# Mutating a nanobody against a Lactobacillales DUF4649 protein

The target was a DUF4649 domain-containing protein from Lactobacillales.

Target sequence: MLKITYIGGGIEKGVRKVAEYDNSAQFVANQQLEVPDFEDYLKIVEVTDDGKKIDLSESTMHGLYNYLINK

Starting nanobody, numbered sequentially along the chain: QVQLVESGGGVVQPGRSLRLSCAASGFTFRVNYMGWYRQAPGKQRELVARIGIVTGITNYADSVKGRFTISRDNSKNTMYLQMNSLKPEDTAVYYCAANVETSSGTRKIHWGQGTQVTVSS

Folding the sequences together gives this model.
């Protein structure tokens, strides 16, 4: 299970939110869509994959996407 | 409690049409989008079509553009997938999906049980 704690954008600016995916592949696939689940710039507070924290070089949705496609 | 129930799957010959239905209930929270995904044996689940509930913006997989149409009947809380000009490569289990945000702010994709679509000569 991929669990992403992030800061919302737009009308939810500054609001701490959580997203869950069954696996990281589902997140990657959804970010590849013409209209992805998340804008690239949204800040990530913490992300875990099967309970293990992921250390991101860029703590954003863009950074998470790049980490997952290159691991 | 979100419940998604698919129907309309079956076995058809190439070139024929099918219409899938997804009856949705239990939406007491914000729904960001609904859609159809499919999974063929040995493949990853892939998007077929989705529609944003507020925006009305649609996405289609390139492989189905011009052949499939997603629609929604607001009065019945039902989503449809019209599948025309079916090909053997469309053979898969088709899943209704909804991206729902709980009252605690957690976004999660909810899945139906799936309906089998088989296109064979």
């Amino acid at each position: 299970m991929l669990k992403i704690t992030y800061i919302g954008g737009g009308i939810e600016k500054g609001v701490r939110k959580v997203a869950e995916y069954d696996n990281s592949a589902q997140f990657v696939a959804n970010q590849q869509l013409e209209v992805p689940d998340f804008e690239d710039y949204l800040k990530i507070v913490e992300v875990t994959d099967d309970g293990k924290k992921i250390d991101l070089s860029e703590s954003t949705m863009h950074g998470l996407y790049n980490y997952l496609i290159n691991k | 409690q979100v419940q998604l129930v698919e129907s309309g799957g079956g076995v058809v010959q190439p070139g024929r049409s099918l219409r899938l239905s997804c009856a949705a209930s239990g939406f007491t929270f914000r729904v960001n989008y609904m859609g159809w995904y499919r999974q063929a044996p040995g493949k990853q689940r892939e998007l077929v079509a989705r529609i944003g509930i507020v925006t009305g913006i649609t996405n289609y997989a390139d492989s189905v553009k011009g052949r499939f149409t997603i629609s929604r009947d607001n009065s019945k809380n039902t989503m449809y997938l019209q599948m025309n000009s079916l090909k053997p490569e469309d053979t898969a289990v088709y899943y209704c999906a909804a991206n729902v945000e709980t009252s605690s702010g957690t976004r999660k994709i909810h899945w139906g049980q799936g309906t089998q679509v088989t296109v064979s000569s």

All structures and effects on binding described here were computed, and none was measured.

## Mutant 1: G52L

G52, in the nanobody's CDR2, had no consistent contact with the target. With leucine in its place, predicted affinity rose above that of the starting sequence. L52 just grazed target V35, so the gain may have come from a little hydrophobic contact or from a less flexible loop. Binder R50 meanwhile stopped resting against target L33. This mutant became the working design, the base for further mutations.

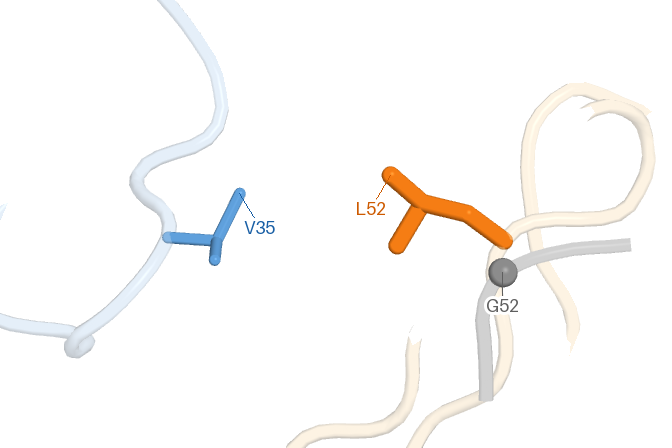
G52L beside target V35, with the old side chain in gray, the new one in orange and the target's residues in blue. Each close-up shows one of several predicted models, with close polar atoms joined by dashes; some don't hold up in repeat predictions, and the text doesn't count them.

## Mutant 2: G105E

G105E added an acidic side chain in CDR3, where the glycine had formed a main-chain hydrogen bond with target V18. The mutant bound the target worse in the prediction and was set aside. It could not be placed reliably on the target. Glutamate can make the same backbone bond, so its charge or bulk may have been at fault.

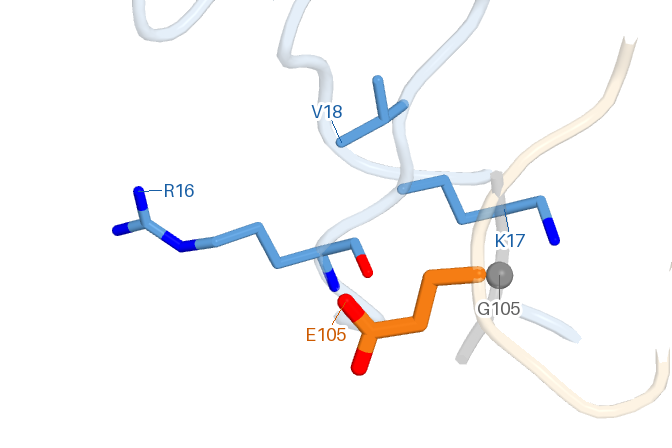
G105E with target R16, K17 and V18.

## Mutant 3: R107H

Histidine replaced R107 of CDR3, which had paired its backbone with those of target V18 and E20 and lain against target A19 and F38. According to the model, R107H greatly diminished binding, and arginine was kept. No dependable bound structure emerged. A short ring plausibly could not reproduce the packing of the long arginine side chain beside the target's strand.

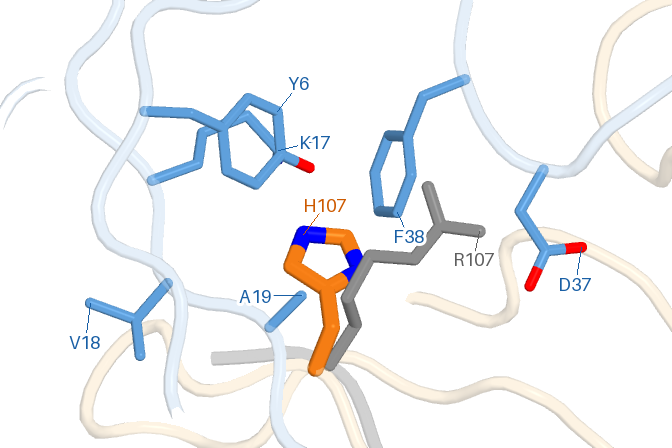
R107H among target Y6, K17, V18, A19, D37 and F38.

## Mutant 4: L52Y

L52Y put a larger, aromatic residue at the CDR2 position that had brushed target V35. Next to the working design, this mutant was predicted to bind far worse, so L52 stayed. Its position on the target was uncertain, leaving no contacts to explain why tyrosine fared poorly in this background.

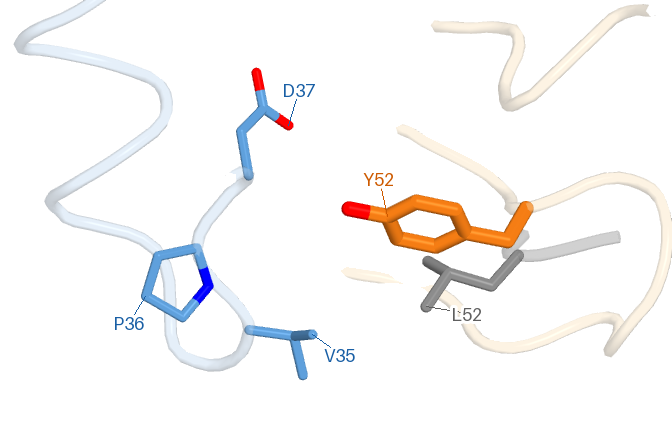
L52Y near target V35, P36 and D37.

## Mutant 5: G105F

Binder G105, whose only contact was its backbone bond to target V18, was changed to phenylalanine. In the model, this CDR3 mutation favored binding, and it entered the working design.

F105 kept the bond and settled against target V15 and K17, while binder K108 gained contact with target E20. Lysine has a long hydrocarbon stem beneath its charge, so K17 and V15 together probably offered the ring a nonpolar surface that glycine had left uncovered.

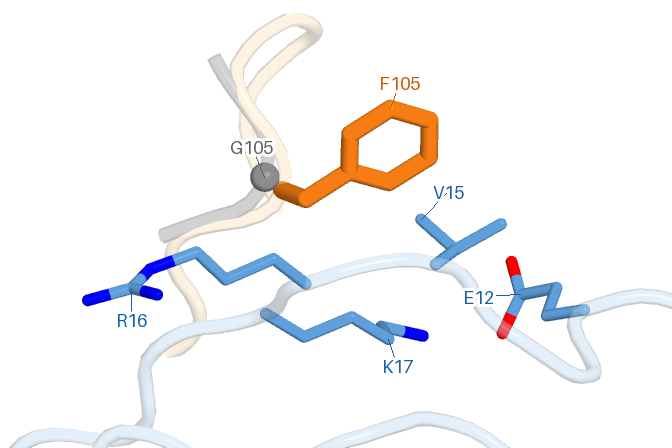
G105F with target E12, V15, R16 and K17.

## Mutant 6: R30K

R30K exchanged one basic residue for another in CDR1, where the arginine had formed a salt bridge with target E12 despite the nearby positive charge of target K17. The mutant's predicted affinity sank below that of the working design, and R30 was retained. K30 lost the bridge but remained near K17. The shorter side chain apparently kept the repulsion without the attraction that had offset it.

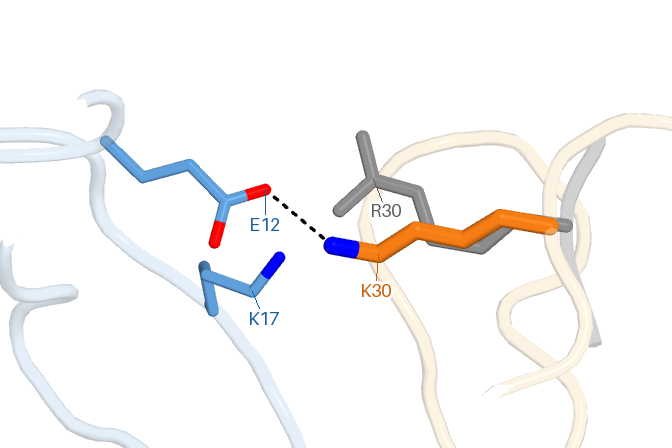
R30K with target E12 and K17.

## Mutant 7: R50F

Phenylalanine replaced R50 of CDR2, which had made a salt bridge with target D37 and a hydrogen bond to the backbone of target V35. The mutant bound far worse by the model's estimate and was dropped. Its binding geometry was unresolved, but an uncharged ring with no hydrogen-bond donor could supply neither interaction, which likely explained the loss.

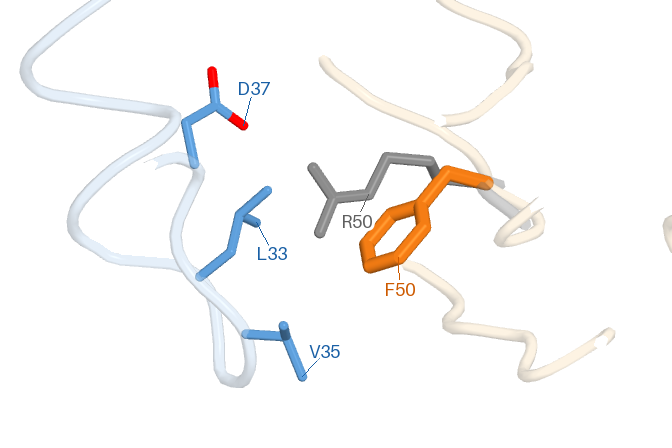
R50F overlaid on the earlier design's pose, with target L33, V35 and D37.

## Mutant 8: F105L

F105L shrank the CDR3 residue that had covered target V15 and K17 and bonded to the backbone of target V18. The computation suggested that this sharply diminished binding, so phenylalanine remained. No reliable complex was obtained. Reduced nonpolar coverage may have mattered in this background, although the contacts did not account for so large an effect.

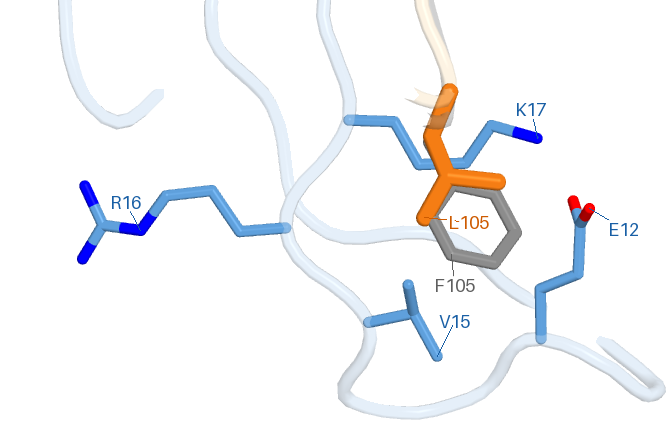
F105L beside target E12, V15, R16 and K17.

## Mutant 9: R107H

R107H was made again, now with F105 in the same loop. The arginine had still been paired with the backbone of target V18 and E20 and in contact with target A19 and F38. Compared with the working design, the mutant was expected to bind far worse, and it was discarded. Again it had no well-defined placement, suggesting that the packing added at binder position 105 could not make up for losing arginine.

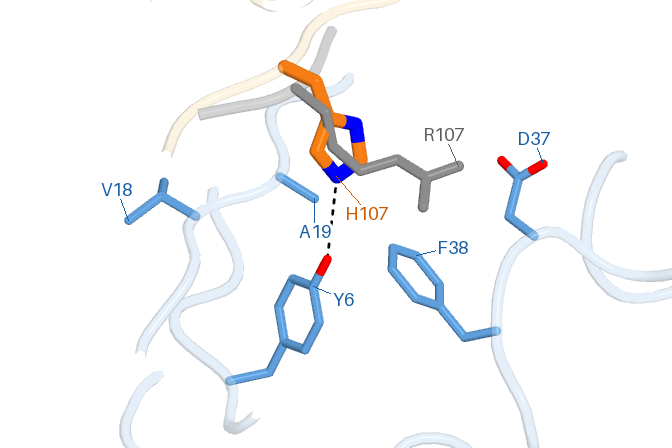
R107H with target Y6, V18, A19, D37 and F38.

## Mutant 10: Y33R

Arginine replaced Y33 of CDR1, which had hydrogen-bonded to target N30 and D37 and also leaned on D37. The mutation strongly disfavored binding in the model, and tyrosine was kept. The mutant yielded no trustworthy bound structure. A positive charge might seem a natural partner for aspartate, but this site probably relied on a rigid ring holding its hydroxyl between two polar partners.

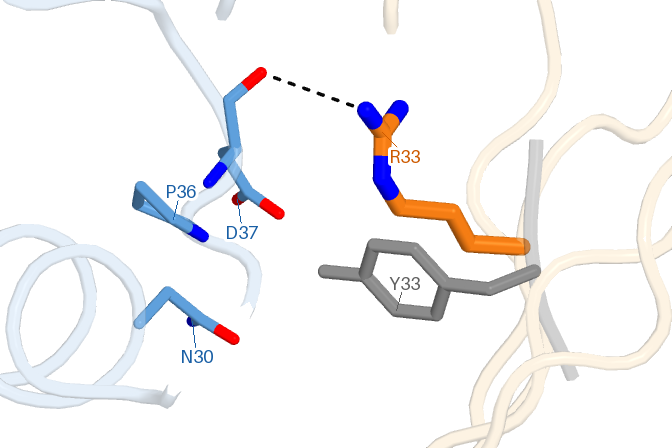
Y33R near target N30, P36 and D37.

## Mutant 11: N59Y

N59Y enlarged a CDR2 residue that had only skimmed target E34. Predicted affinity climbed above that of the working design, and Y59 was carried forward. The tyrosine lay against target L33, and binder Y37 gained a hydrogen bond to target Q26. An aromatic face can cover a leucine more effectively than a small amide can, which was the likely benefit.

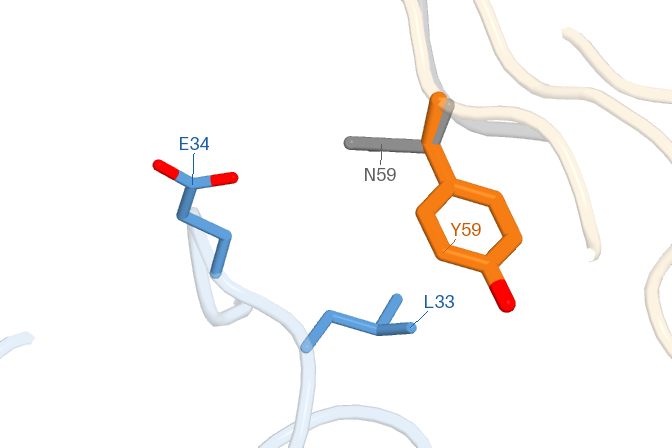
N59Y with target L33 and E34.

## Mutant 12: N32Y, F105L and K108F

This mutant combined N32Y in CDR1 with F105L and K108F in CDR3. N32 had made no lasting target contact, F105 had covered target V15 and K17 while bonding to V18, and K108 had rested on target E20. The triple mutant bound better in the prediction and became the working design.

Y32 formed a hydrogen bond to target K17. L105 kept its contacts with K17 and V18 but lost V15, and F108 only grazed E20. Binder R107 gained a hydrogen bond to the backbone of target D37 and lost its packing against target A19.

No single mutation could be credited. Since F105L alone had been strongly unfavorable, its effect seemed to depend on, or be outweighed by, the accompanying changes.

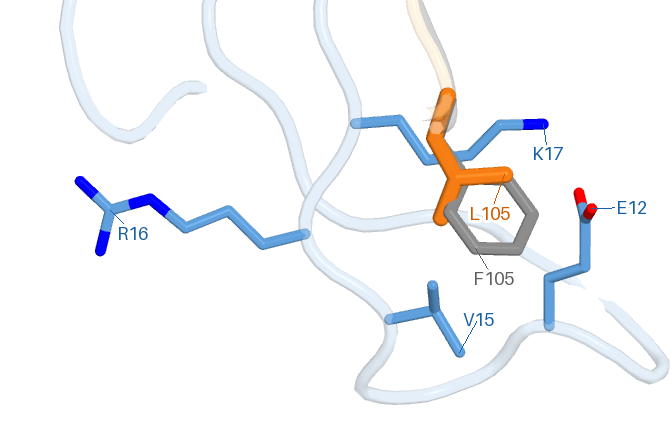
F105L with target E12, V15, R16 and K17.

## Mutant 13: L52Y

L52Y was repeated in the updated working design, where the CDR2 leucine now sat against target V35. From what the model indicated, it had little effect on binding, and L52 was retained.

Y52 preserved the packing and hydrogen-bonded to the V35 backbone, while binder R50 lost its own bond to that backbone and gained one to target N30. Binder R107 also formed a salt bridge with target D37. These shifts may have amounted to an even trade. The contrast with mutant 4 suggested that tolerance for tyrosine depended on the surrounding sequence.

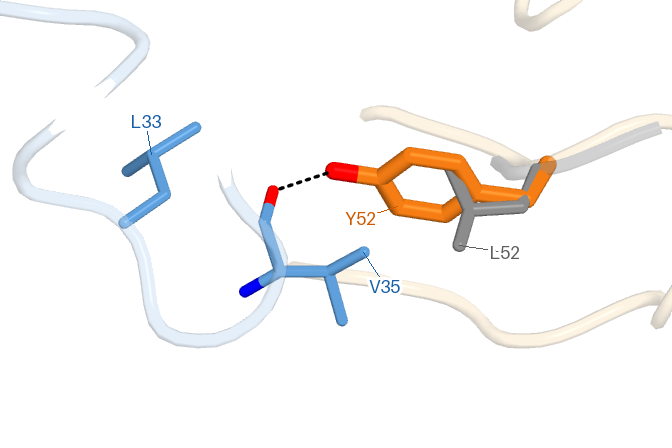
L52Y beside target L33 and V35.

## Mutant 14: R50L

R50L removed the CDR2 arginine that had linked target D37 and the V35 backbone. Against the working design, the mutant was computed to bind far worse and was not kept.

L50 made only glancing contact with target L33, and binder L52 came away from V35. A hydrogen bond from binder Y37 to target N30 and a salt bridge from binder R107 to target D37 appeared but did not compensate. As with phenylalanine, a nonpolar side chain seemed unable to replace arginine's polar interactions.

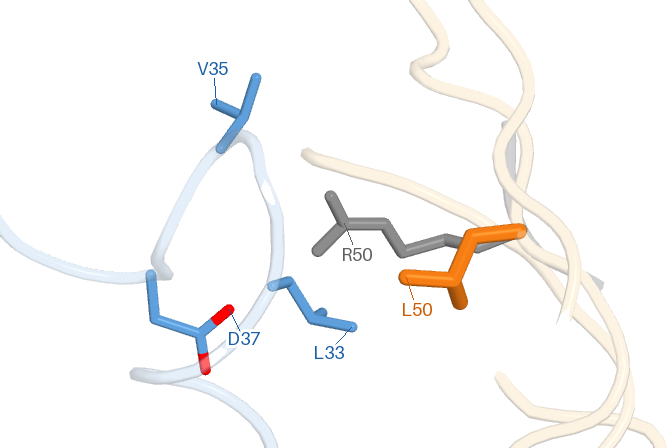
R50L with target L33, V35 and D37.

## Mutant 15: R107N

Asparagine replaced binder R107, which had paired with target V18 and E20, touched target F38 and hydrogen-bonded to the backbone of target D37. This CDR3 mutation heavily disfavored predicted binding, so arginine stayed. The model could not position the mutant with confidence. Although asparagine can donate hydrogen bonds, it was probably too short to reach from the target's strand to its D37 and F38 loop.

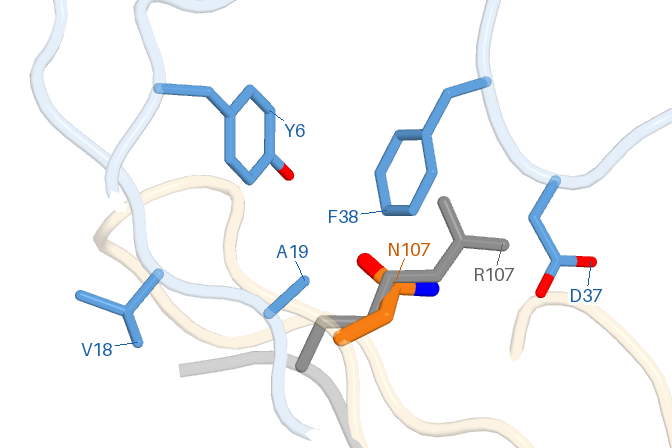
R107N overlaid on the earlier design's pose, with target Y6, V18, A19, D37 and F38.

## Mutant 16: F108Y

F108Y added a hydroxyl to a CDR3 ring that had scarcely reached target E20. Predicted affinity stayed about level with that of the working design, which kept F108. Y108 made the same faint contact, and its hydroxyl apparently found no useful partner on the target.

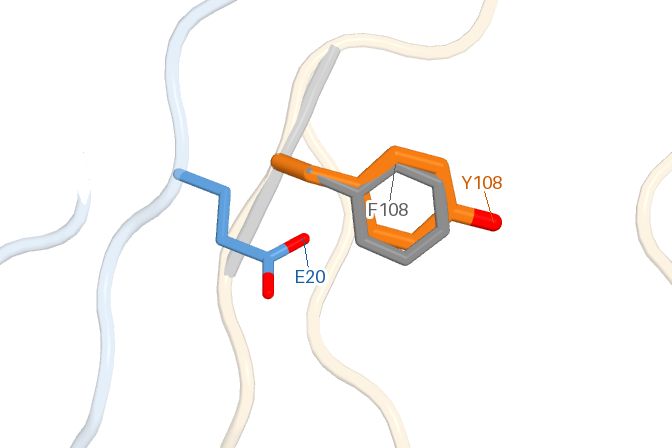
F108Y beside target E20.

## Mutant 17: R107Y

R107Y placed a large aromatic residue in CDR3, where arginine had bonded to the backbones of target V18, E20 and D37 and lain against target F38. The mutant bound far worse in the model and was rejected. Its bound arrangement was uncertain. Taken with histidine and asparagine, the result suggested that the site needed arginine's combination of reach, flexibility and positive charge.

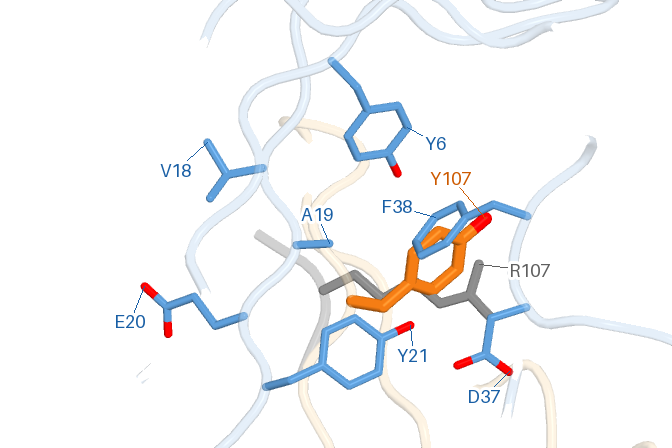
R107Y overlaid on the earlier design's pose, with target Y6, V18, A19, E20, Y21, D37 and F38.

## The final design and what the target favored

The best design was mutant 12, which differed from the start by N32Y, G52L, N59Y, G105L and K108F. It was predicted to bind far better than the starting nanobody, and its interface was modelled with confidence.

Final sequence: QVQLVESGGGVVQPGRSLRLSCAASGFTFRVYYMGWYRQAPGKQRELVARILIVTGITYYADSVKGRFTISRDNSKNTMYLQMNSLKPEDTAVYYCAANVETSSLTRFIHWGQGTQVTVSS

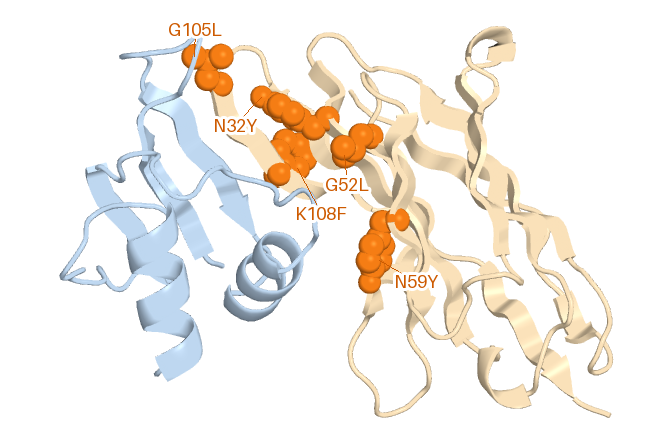
The final complex, with the target in pale blue, the binder in pale orange and the side chains that differ from the start as orange spheres.

The predictions favored a CDR3 that ran along the target's strand, with binder positions 105 and 107 bonding to the backbone at V18 and E20. They also favored preserving three binder side chains around target D37: R50 for its salt bridge and its bond to V35, Y33 for its bonds to N30 and D37, and R107 for its reach to D37 and F38. Every replacement tried at these positions brought a large predicted loss. Binder position 30 also preferred arginine, which bridged to target E12 where lysine did not.

Around these polar anchors, the model favored nonpolar coverage, with binder L52 on target V35, Y59 on target L33 and a hydrophobic residue at 105 on target K17. Phenylalanine served at 105 as a single change, whereas leucine was favored only together with F108 and Y32, the latter bonding to K17. Binder position 108 accepted phenylalanine and tyrosine about equally.

The predictions argued against glutamate at binder position 105, nonpolar residues at 50, arginine at 33, and shorter or aromatic residues at 107. Tyrosine at 52 was neutral at best and, like leucine at 105, had to be judged within the sequence that carried it.